Scientist: The target is an AraC effector-binding domain-containing protein from Vagococcus, possibly just one domain of it: MIIEKIQNQPFYYLRRVGAFGVENYQLMAKLKEIVENQNIMDSQTVIYGIPQVKETIDKAIYDVGFITNKQVESEELQQGELLAGDYAIIETSHTEKAVAELWQKLTTAVFYEEQGIHYDESRFIMERYRKELVENGRCEFCVPVK

The starting antibody Fv, numbered sequentially along each chain, is: VH: EVQLQQSGPVLVKPGASVKISCKASGYTFTKEYAHWVRQSNGKSLEWIGRILPRDDRTSYKHNFKDKASLTVDKSSSTAYMELHSLTSEDSAVYYCAREQLDYWGQGTTLTVSS VL: QAVVTQESALTTSPGETVTLTCRSSTGAVAGGPYLNWVQEKPDHLFTGLIAGTDDLNPGVPARFSGSLIGDKAALTITGAQTEDEAIYFCALLFLRFYVFGGGTKLTVL

Computed backbone of the complex, before any changes:
């Protein structure tokens, strides 16, 4: 586990509002089509999934997007920024089981106590998909820490 | 041995507030979320919220956000839930549980009767 | 509202294998149908059986196991005993919130 300082960067994304479900996978698939059709994917392009629950599960927000050094032109994408700060980077297998198991651990206080890190609830945990890692069946979780 | 000992049954009138206690022993109280859950009519369970004793951070199910207030006393390893503006619909058995939901208190019966 | 659905009641006999299921209305996604299983015995005796999909809590009899079957979580009792007659709840975790199923009443005859 490594602590990484993430900088504010332009973030181009699709947003879904509603209870998390199969529609989140559909949103990611749509994002990947846009990235592919505009030839945006390179070694500098990183895809993020950002589940956001503040009040209720039914009004949960799922943002799926990317950062890139290339120019982006799309009427379908919104623009924002990744929230800057320190993040604990946790690598796991890119499988439904491994991702679900890690999400469960990340909701416990015991996990953070054992790792010696302090979760920053003012920011959201992000799923991070880098091309090289995904090609090797891996993905990352960026956990905001303070 | 992990134990969660709750305060005794409470009978109150509508509009009152009550405070339910949950004394923990047998584990490190400050390092784990304490959960609160209620059971209405002996059937359905509703998660109310959680509190981390180390820094008092809380999360509430939305419909309990204005109904419940969670606090802790670290020196006595005791979690508290205060329930506000009670109505007969709040009559239930209220439980505290350890972070993993593995150990539960014995329950506190709340009766709100006009 | 996210809804967690369980069978309302199941009947089995001593020595039989029985499987209880739990499904979320939101389906399998990032964060998935990862569940805790909780047993309620008479006199409001609640005990956690499984944390997460398949991690059996310490002291829980080995006849209990957890798994995923398609988009459902499953609790299996291999060789049910009369003392397993209880109500079984699943609790679905969505980030920091739990949602409980309605509970399955297991009768062992």
């Amino acid at each position: 586990m490594i602590i990484e300082k993430i900088q504010n960067q332009p973030f181009y994304y699709l947003r879904r509002v509603g209870a998390f479900g199969v529609e989140n996978y559909q949103l990611m698939a749509k994002l990947k089509e846009i990235v592919e059709n505009q030839n945006i994917m390179d070694s500098q392009t990183v895809i993020y999934g950002i589940p956001q629950v503040k009040e209720t599960i039914d009004k949960a927000i799922y943002d799926v997007g990317f950062i890139t050094n290339k120019q982006v032109e799309s009427e379908e994408l919104q623009q924002g920024e990744l929230l800057a700060g320190d993040y604990a980077i946790i690598e796991t297998s890119h499988t439904e089981k491994a991702v679900a198991e890690l999400w469960q651990k990340l909701t416990t206080a015991v996990f953070y106590e054992e790792q010696g890190i302090h979760y920053d609830e003012s920011r959201f945990i992000m799923e991070r998909y880098r091309k090289e890692l995904v090609e090797n069946g891996r993905c990352e979780f960026c956990v905001p820490v303070k | 041995e992990v134990q969660l000992q709750q305060s005794g049954p409470v009978l109150v009138k509508p509009g009152a507030s009550v405070k339910i206690s949950c004394k923990a022993s047998g584990y490190t109280f400050t390092k784990e979320y304490a959960h609160w859950v209620r059971q209405s009519n002996g059937k359905s369970l509703e998660w109310i919220g959680r509190i981390l004793p180390r820094d008092d951070r809380t999360s509430y199910k939305h419909n309990f956000k204005d109904k419940a207030s969670l606090t802790v006393d670290k020196s006595s390893s005791t979690a508290y839930m205060e329930l506000h503006s009670l109505t007969s619909e709040d009559s239930a058995v209220y439980y505290c549980a350890r972070e993993q939901l593995d150990y539960w208190g014995q329950g506190t019966t709340l009766t709100v009767s006009s | 509202q996210a809804v967690v659905t369980q069978e309302s009641a199941l009947t089995t006999s001593p020595g039989e294998t029985v499987t209880l299921t739990c499904r979320s209305s939101t389906g399998a996604v990032a964060g998935g149908p990862y569940l805790n299983w909780v047993q309620e015995k008479p006199d409001h005796l609640f005990t956690g059986l499984i944390a997460g999909t398949d991690d059996l809590n310490p002291g829980v009899p080995a006849r209990f196991s957890g798994s995923l079957i398609g988009d459902k979580a499953a609790l299996t009792i291999t060789g049910a005993q009369t003392e397993d007659e209880a109500i079984y709840f699943c609790a679905l975790l969505f980030l920091r919130f739990y949602v409980f199923g309605g509970g399955t009443k297991l009768t062992v005859l």

Colleague: All structures and binding changes here are predictions, not measurements.

Scientist: Is light-chain Gly32Asn, in CDR-L1, expected to increase affinity?

Colleague: No; a large decrease is expected. The glycine has no steady target contact, and the mutant cannot be placed reliably on the target, so contacts offer no explanation. The starting design remains our template.

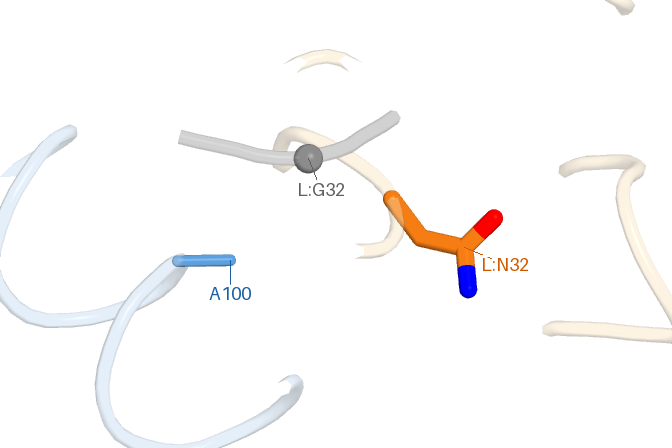
Light-chain Gly32Asn with target Ala100, showing the old side chain in gray, the new in orange and the target in blue. Dashes in these pictures mark polar contacts in a single prediction; only those that persist from model to model count as bonds in the text.

Scientist: Up, down or flat after light-chain Gly32Ile?

Colleague: Essentially flat in the prediction, so the template stays. Isoleucine makes no lasting contact either, and heavy-chain Tyr33 loses its packing against target Thr108. Since this bulky residue is tolerated, size alone probably doesn't explain the asparagine result.

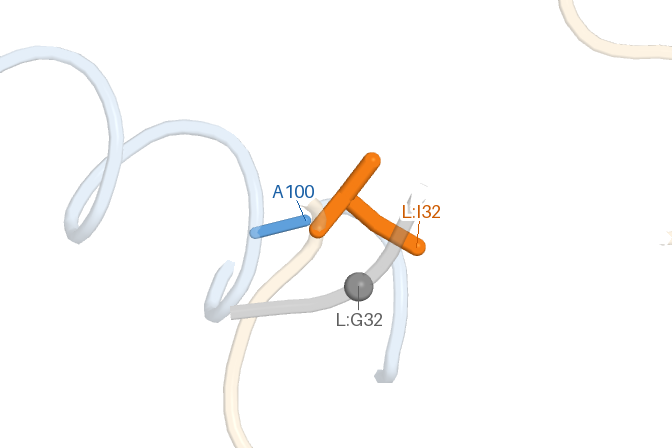
Light-chain Gly32Ile with target Ala100.

Scientist: Which direction does binding take with heavy-chain Tyr33Leu?

Colleague: Sharply downward, as modelled. This CDR-H1 tyrosine lies against target Thr108 and Ala109, while the mutant has no dependable bound structure. Leucine is hydrophobic too, but may be a poor replacement for a broad, flat ring. Tyrosine stays.

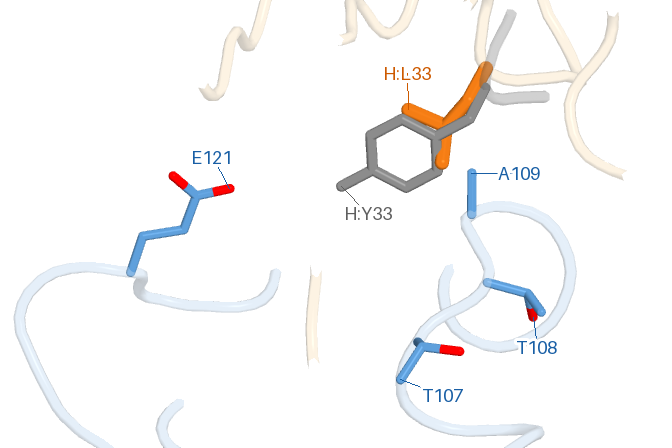
Heavy-chain Tyr33Leu with target Thr107, Thr108, Ala109 and Glu121.

Scientist: What affinity change is expected for light-chain Ala30Arg?

Colleague: A large decrease, so we drop it. This CDR-L1 alanine just grazes target Tyr25, Trp103 and Glu127. Arginine might seem a partner for the glutamate, yet no convincing complex emerges. A long, charged side chain probably fits badly beside those rings.

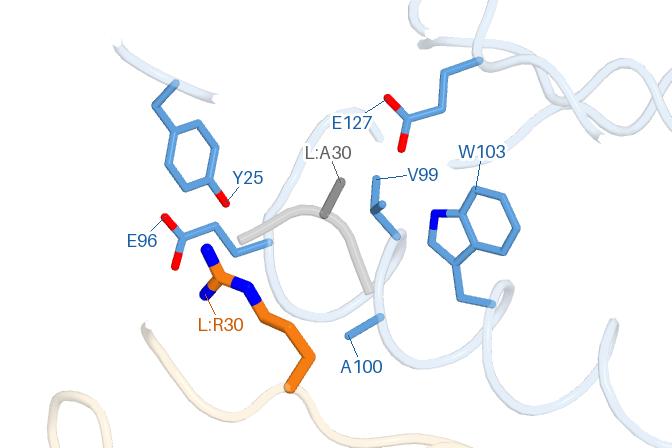
Light-chain Ala30Arg, laid onto the earlier design's pose, with target Tyr25, Glu96, Val99, Ala100, Trp103 and Glu127.

Scientist: Should heavy-chain Lys31Arg with light-chain Tyr34Phe increase affinity?

Colleague: Yes, an increase is expected, and this mutant becomes the template. In CDR-H1, arginine rests against target Glu113 as lysine did. In CDR-L1, tyrosine contacts target Glu101 and Gln104, hydrogen-bonding to the latter; phenylalanine gives up that bond and sits against Ala100, Trp103 and Gln104. A nonpolar ring may suit that helix face better, though neither substitution can be credited alone.

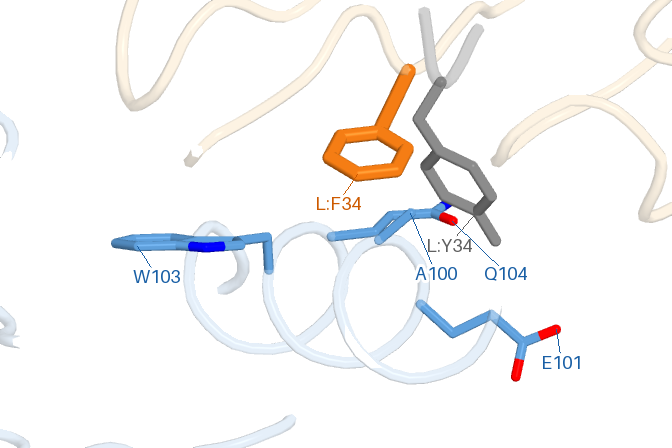
Light-chain Tyr34Phe with target Ala100, Glu101, Trp103 and Gln104.

Scientist: Heavy-chain Asp56Gly with light-chain Phe97Leu: up, down or flat?

Colleague: Predicted down, so neither is kept. CDR-H2 position 56 has no steady target contact either way. In CDR-L3, leucine retains phenylalanine's contact with target Val53 but trades Glu55 for Thr56. Packing is also lost between heavy-chain Arg57 and target Glu121, and between light-chain Phe94 and target Phe20. A looser CDR-H2 or the missing ring could be responsible.

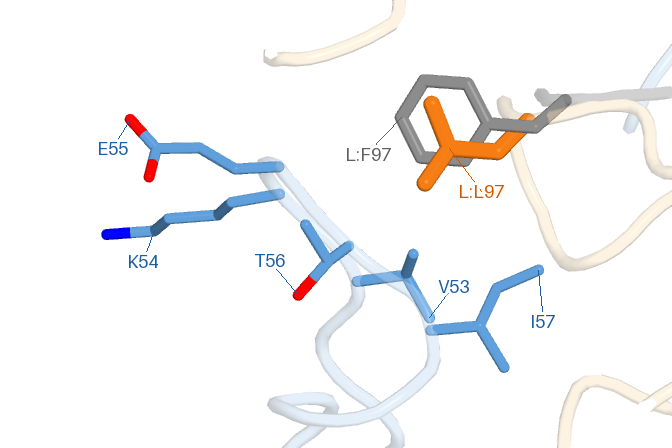
Light-chain Phe97Leu with target Val53, Lys54, Glu55, Thr56 and Ile57.

Scientist: Which way does heavy-chain Asp55Glu move binding?

Colleague: Steeply downward in the model; the template stands. This CDR-H2 aspartate has no stable target partner, and glutamate only brushes target His118. Heavy-chain Arg57 loses its hydrogen bond to the target's Tyr119 backbone, though it also escapes a like charge, Lys146. The longer side chain may disturb the loop, but these contacts hardly explain so large a fall.

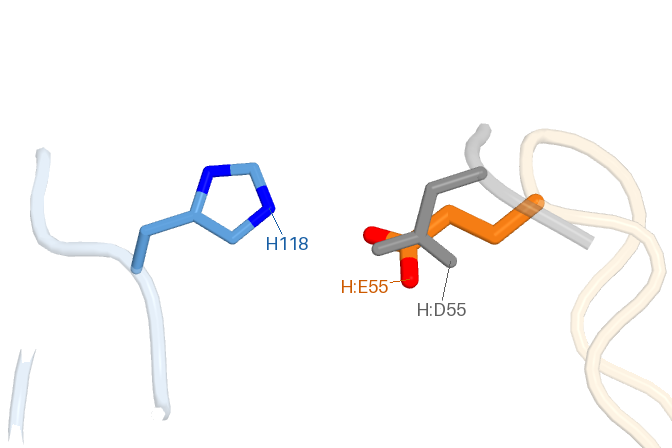
Heavy-chain Asp55Glu with target His118.

Scientist: What is the expected change for heavy-chain Leu52Ser?

Colleague: An increase, and we carry it forward. This CDR-H2 leucine leans on target Ala109, whereas serine has no steady contact. Around it, heavy-chain Arg31 gains a backbone hydrogen bond with target Val110 and a salt bridge with Glu114. Heavy-chain Arg50 exchanges a hydrogen bond to the target's Thr107 backbone for a salt bridge with Glu121. Heavy-chain Arg54 loses its bridge to target Glu113, and heavy-chain Arg57 its bond to the target's Tyr119 backbone. Removing bulk may let the loops settle more favorably overall.

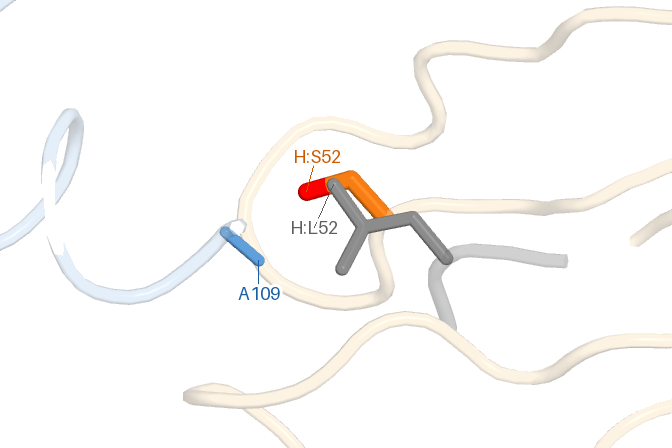
Heavy-chain Leu52Ser with target Ala109.

Scientist: Is light-chain Phe94Met with Arg96Asn expected to raise affinity?

Colleague: No; a large decrease is expected, and both are discarded. In the template's CDR-L3, Phe94 meets target Phe20, Val53 and Ile57, while Arg96 forms a salt bridge and a backbone hydrogen bond with target Glu121. The mutant's placement is uncertain. Losing the ring, the charge or both could account for it.

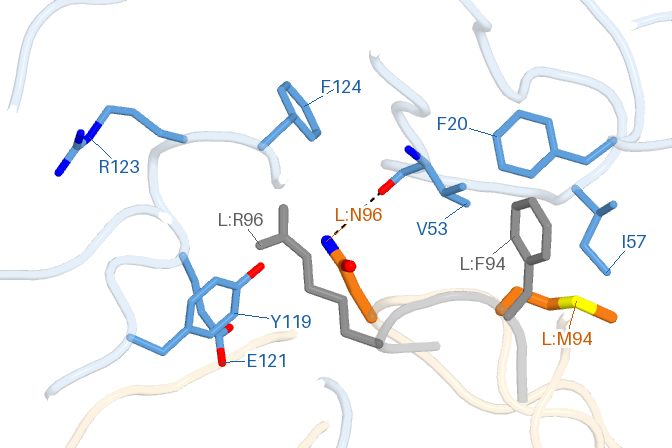
Light-chain Arg96Asn and Phe94Met with target Phe20, Val53, Ile57, Tyr119, Glu121, Arg123 and Phe124.

Scientist: Up, down or flat for heavy-chain Arg31Lys with light-chain Phe34Tyr, restoring the original residues?

Colleague: Far down, by prediction, so the template holds. Lysine keeps the backbone bond with target Val110 and the packing against Glu113, but lacks arginine's salt bridges to Glu113 and Glu114. Tyrosine keeps contact with target Gln104 but loses Thr107. Target Glu121 also parts from heavy-chain Arg50 and Ser59. Arginine's broad charged tip may span two acids better, though again the substitutions can't be separated.

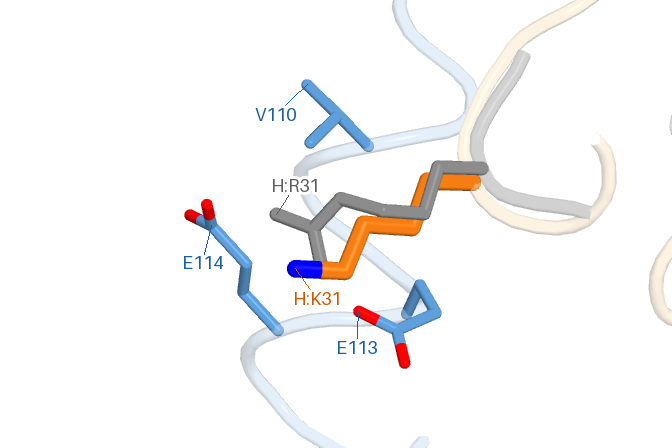
Heavy-chain Arg31Lys with target Val110, Glu113 and Glu114.

Scientist: In which direction do heavy-chain Tyr33Gln and light-chain Phe34Leu take binding?

Colleague: Strongly downward, as computed; neither is adopted. They remove the rings against target Thr108 and Ala109, and against Gln104 and Thr107, respectively, and no trustworthy binding geometry results. This fits a need for an aromatic at heavy-chain 33, but leaves the effect of light-chain Leu34 unresolved.

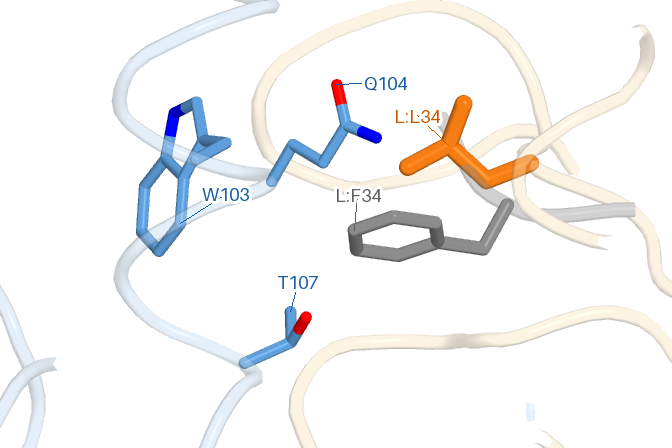
Light-chain Phe34Leu, laid onto the earlier design's pose, with target Trp103, Gln104 and Thr107.

Scientist: What change is expected from light-chain Ala30Thr with Gly31Pro?

Colleague: An increase, making this the template. Neither old residue holds a steady target contact. Threonine now lightly touches target Tyr25, Val99, Ala100, Trp103 and Glu127, and proline nestles against Phe20, Pro51 and Trp103. Light-chain Val29 gains target Tyr25, while light-chain Phe94 loses target Phe20 and Val53. Proline may both fill a hydrophobic patch and stiffen CDR-L1, and compact threonine may fit where arginine did not. Credit belongs to the pair.

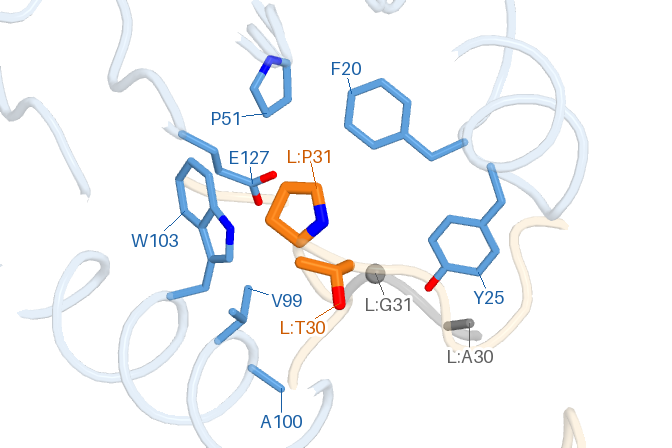
Light-chain Ala30Thr and Gly31Pro, with the old binder laid onto the new pose, beside target Phe20, Tyr25, Pro51, Val99, Ala100, Trp103 and Glu127.

Scientist: On this template, should heavy-chain Asp55Glu with light-chain Gly32Asn increase affinity?

Colleague: No; a large decrease is expected, as with each alone earlier, so both are left out. The aspartate now hydrogen-bonds to target His118; glutamate instead presses against it and bonds to the Tyr119 backbone. Asparagine skims target Ala100, where glycine had no steady contact. Heavy-chain Arg54 loses target His118, and heavy-chain Arg50 and Ser59 lose target Glu121, again suggesting a disturbed CDR-H2.

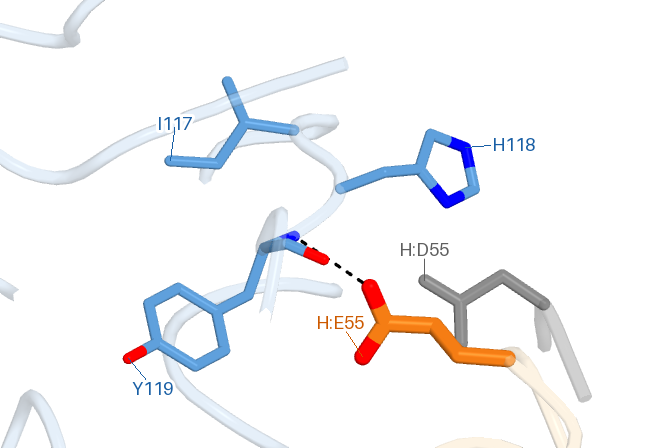
Heavy-chain Asp55Glu with target Ile117, His118 and Tyr119.

Scientist: Heavy-chain Arg50His with light-chain Leu93Arg: up, down or flat?

Colleague: Predicted well down; the template is unchanged. Histidine loses arginine's salt bridge to target Glu121 and finds no replacement, and heavy-chain Ser59 loses its bond there too. In CDR-L3, the new arginine keeps leucine's contact with target Thr107 and adds a hydrogen bond to its backbone. That may not repay the lost bridge, or the added charge may itself be costly.

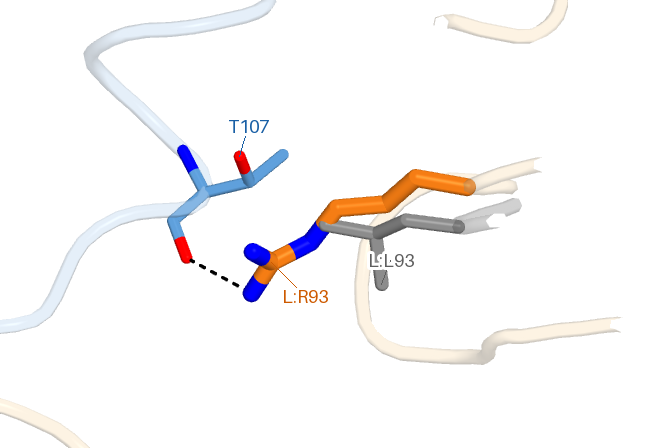
Light-chain Leu93Arg with target Thr107.

Scientist: Which design is best overall?

Colleague: The one with heavy-chain Lys31Arg and Leu52Ser, and light-chain Ala30Thr, Gly31Pro and Tyr34Phe. It is predicted to bind far better than the start, with a confidently modelled interface: VH: EVQLQQSGPVLVKPGASVKISCKASGYTFTREYAHWVRQSNGKSLEWIGRISPRDDRTSYKHNFKDKASLTVDKSSSTAYMELHSLTSEDSAVYYCAREQLDYWGQGTTLTVSS VL: QAVVTQESALTTSPGETVTLTCRSSTGAVTPGPFLNWVQEKPDHLFTGLIAGTDDLNPGVPARFSGSLIGDKAALTITGAQTEDEAIYFCALLFLRFYVFGGGTKLTVL

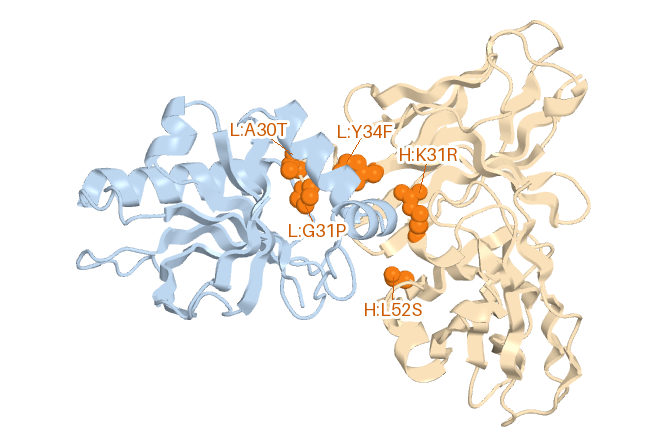
The whole final complex, with the target pale blue, the binder pale orange and side chains that differ from the start as orange spheres.

Scientist: So what does this target want from a binder?

Colleague: The predictions favor arginines facing its acids: heavy-chain 31 at target Glu113 and Glu114, and heavy-chain 50 and 57 plus light-chain 96 at target Glu121. They favor heavy-chain Tyr33 over target Thr108 and Ala109, with heavy-chain Glu99 bonding to the nearby target backbone, a small serine at heavy-chain 52, and heavy-chain Asp55 beside target His118.

They also favor nonpolar light-chain side chains: Pro31, Phe34 and Leu95 around target Trp103, and Phe94 and Phe97 at target Ile57 and Val53, with a compact residue at light-chain 30. Several of these preferences rest on paired substitutions or modelled contacts alone.

They disfavor arginine at light-chain 30, asparagine at light-chain 32, glutamate at heavy-chain 55, and mutants that remove the interface rings or the arginines around target Glu121.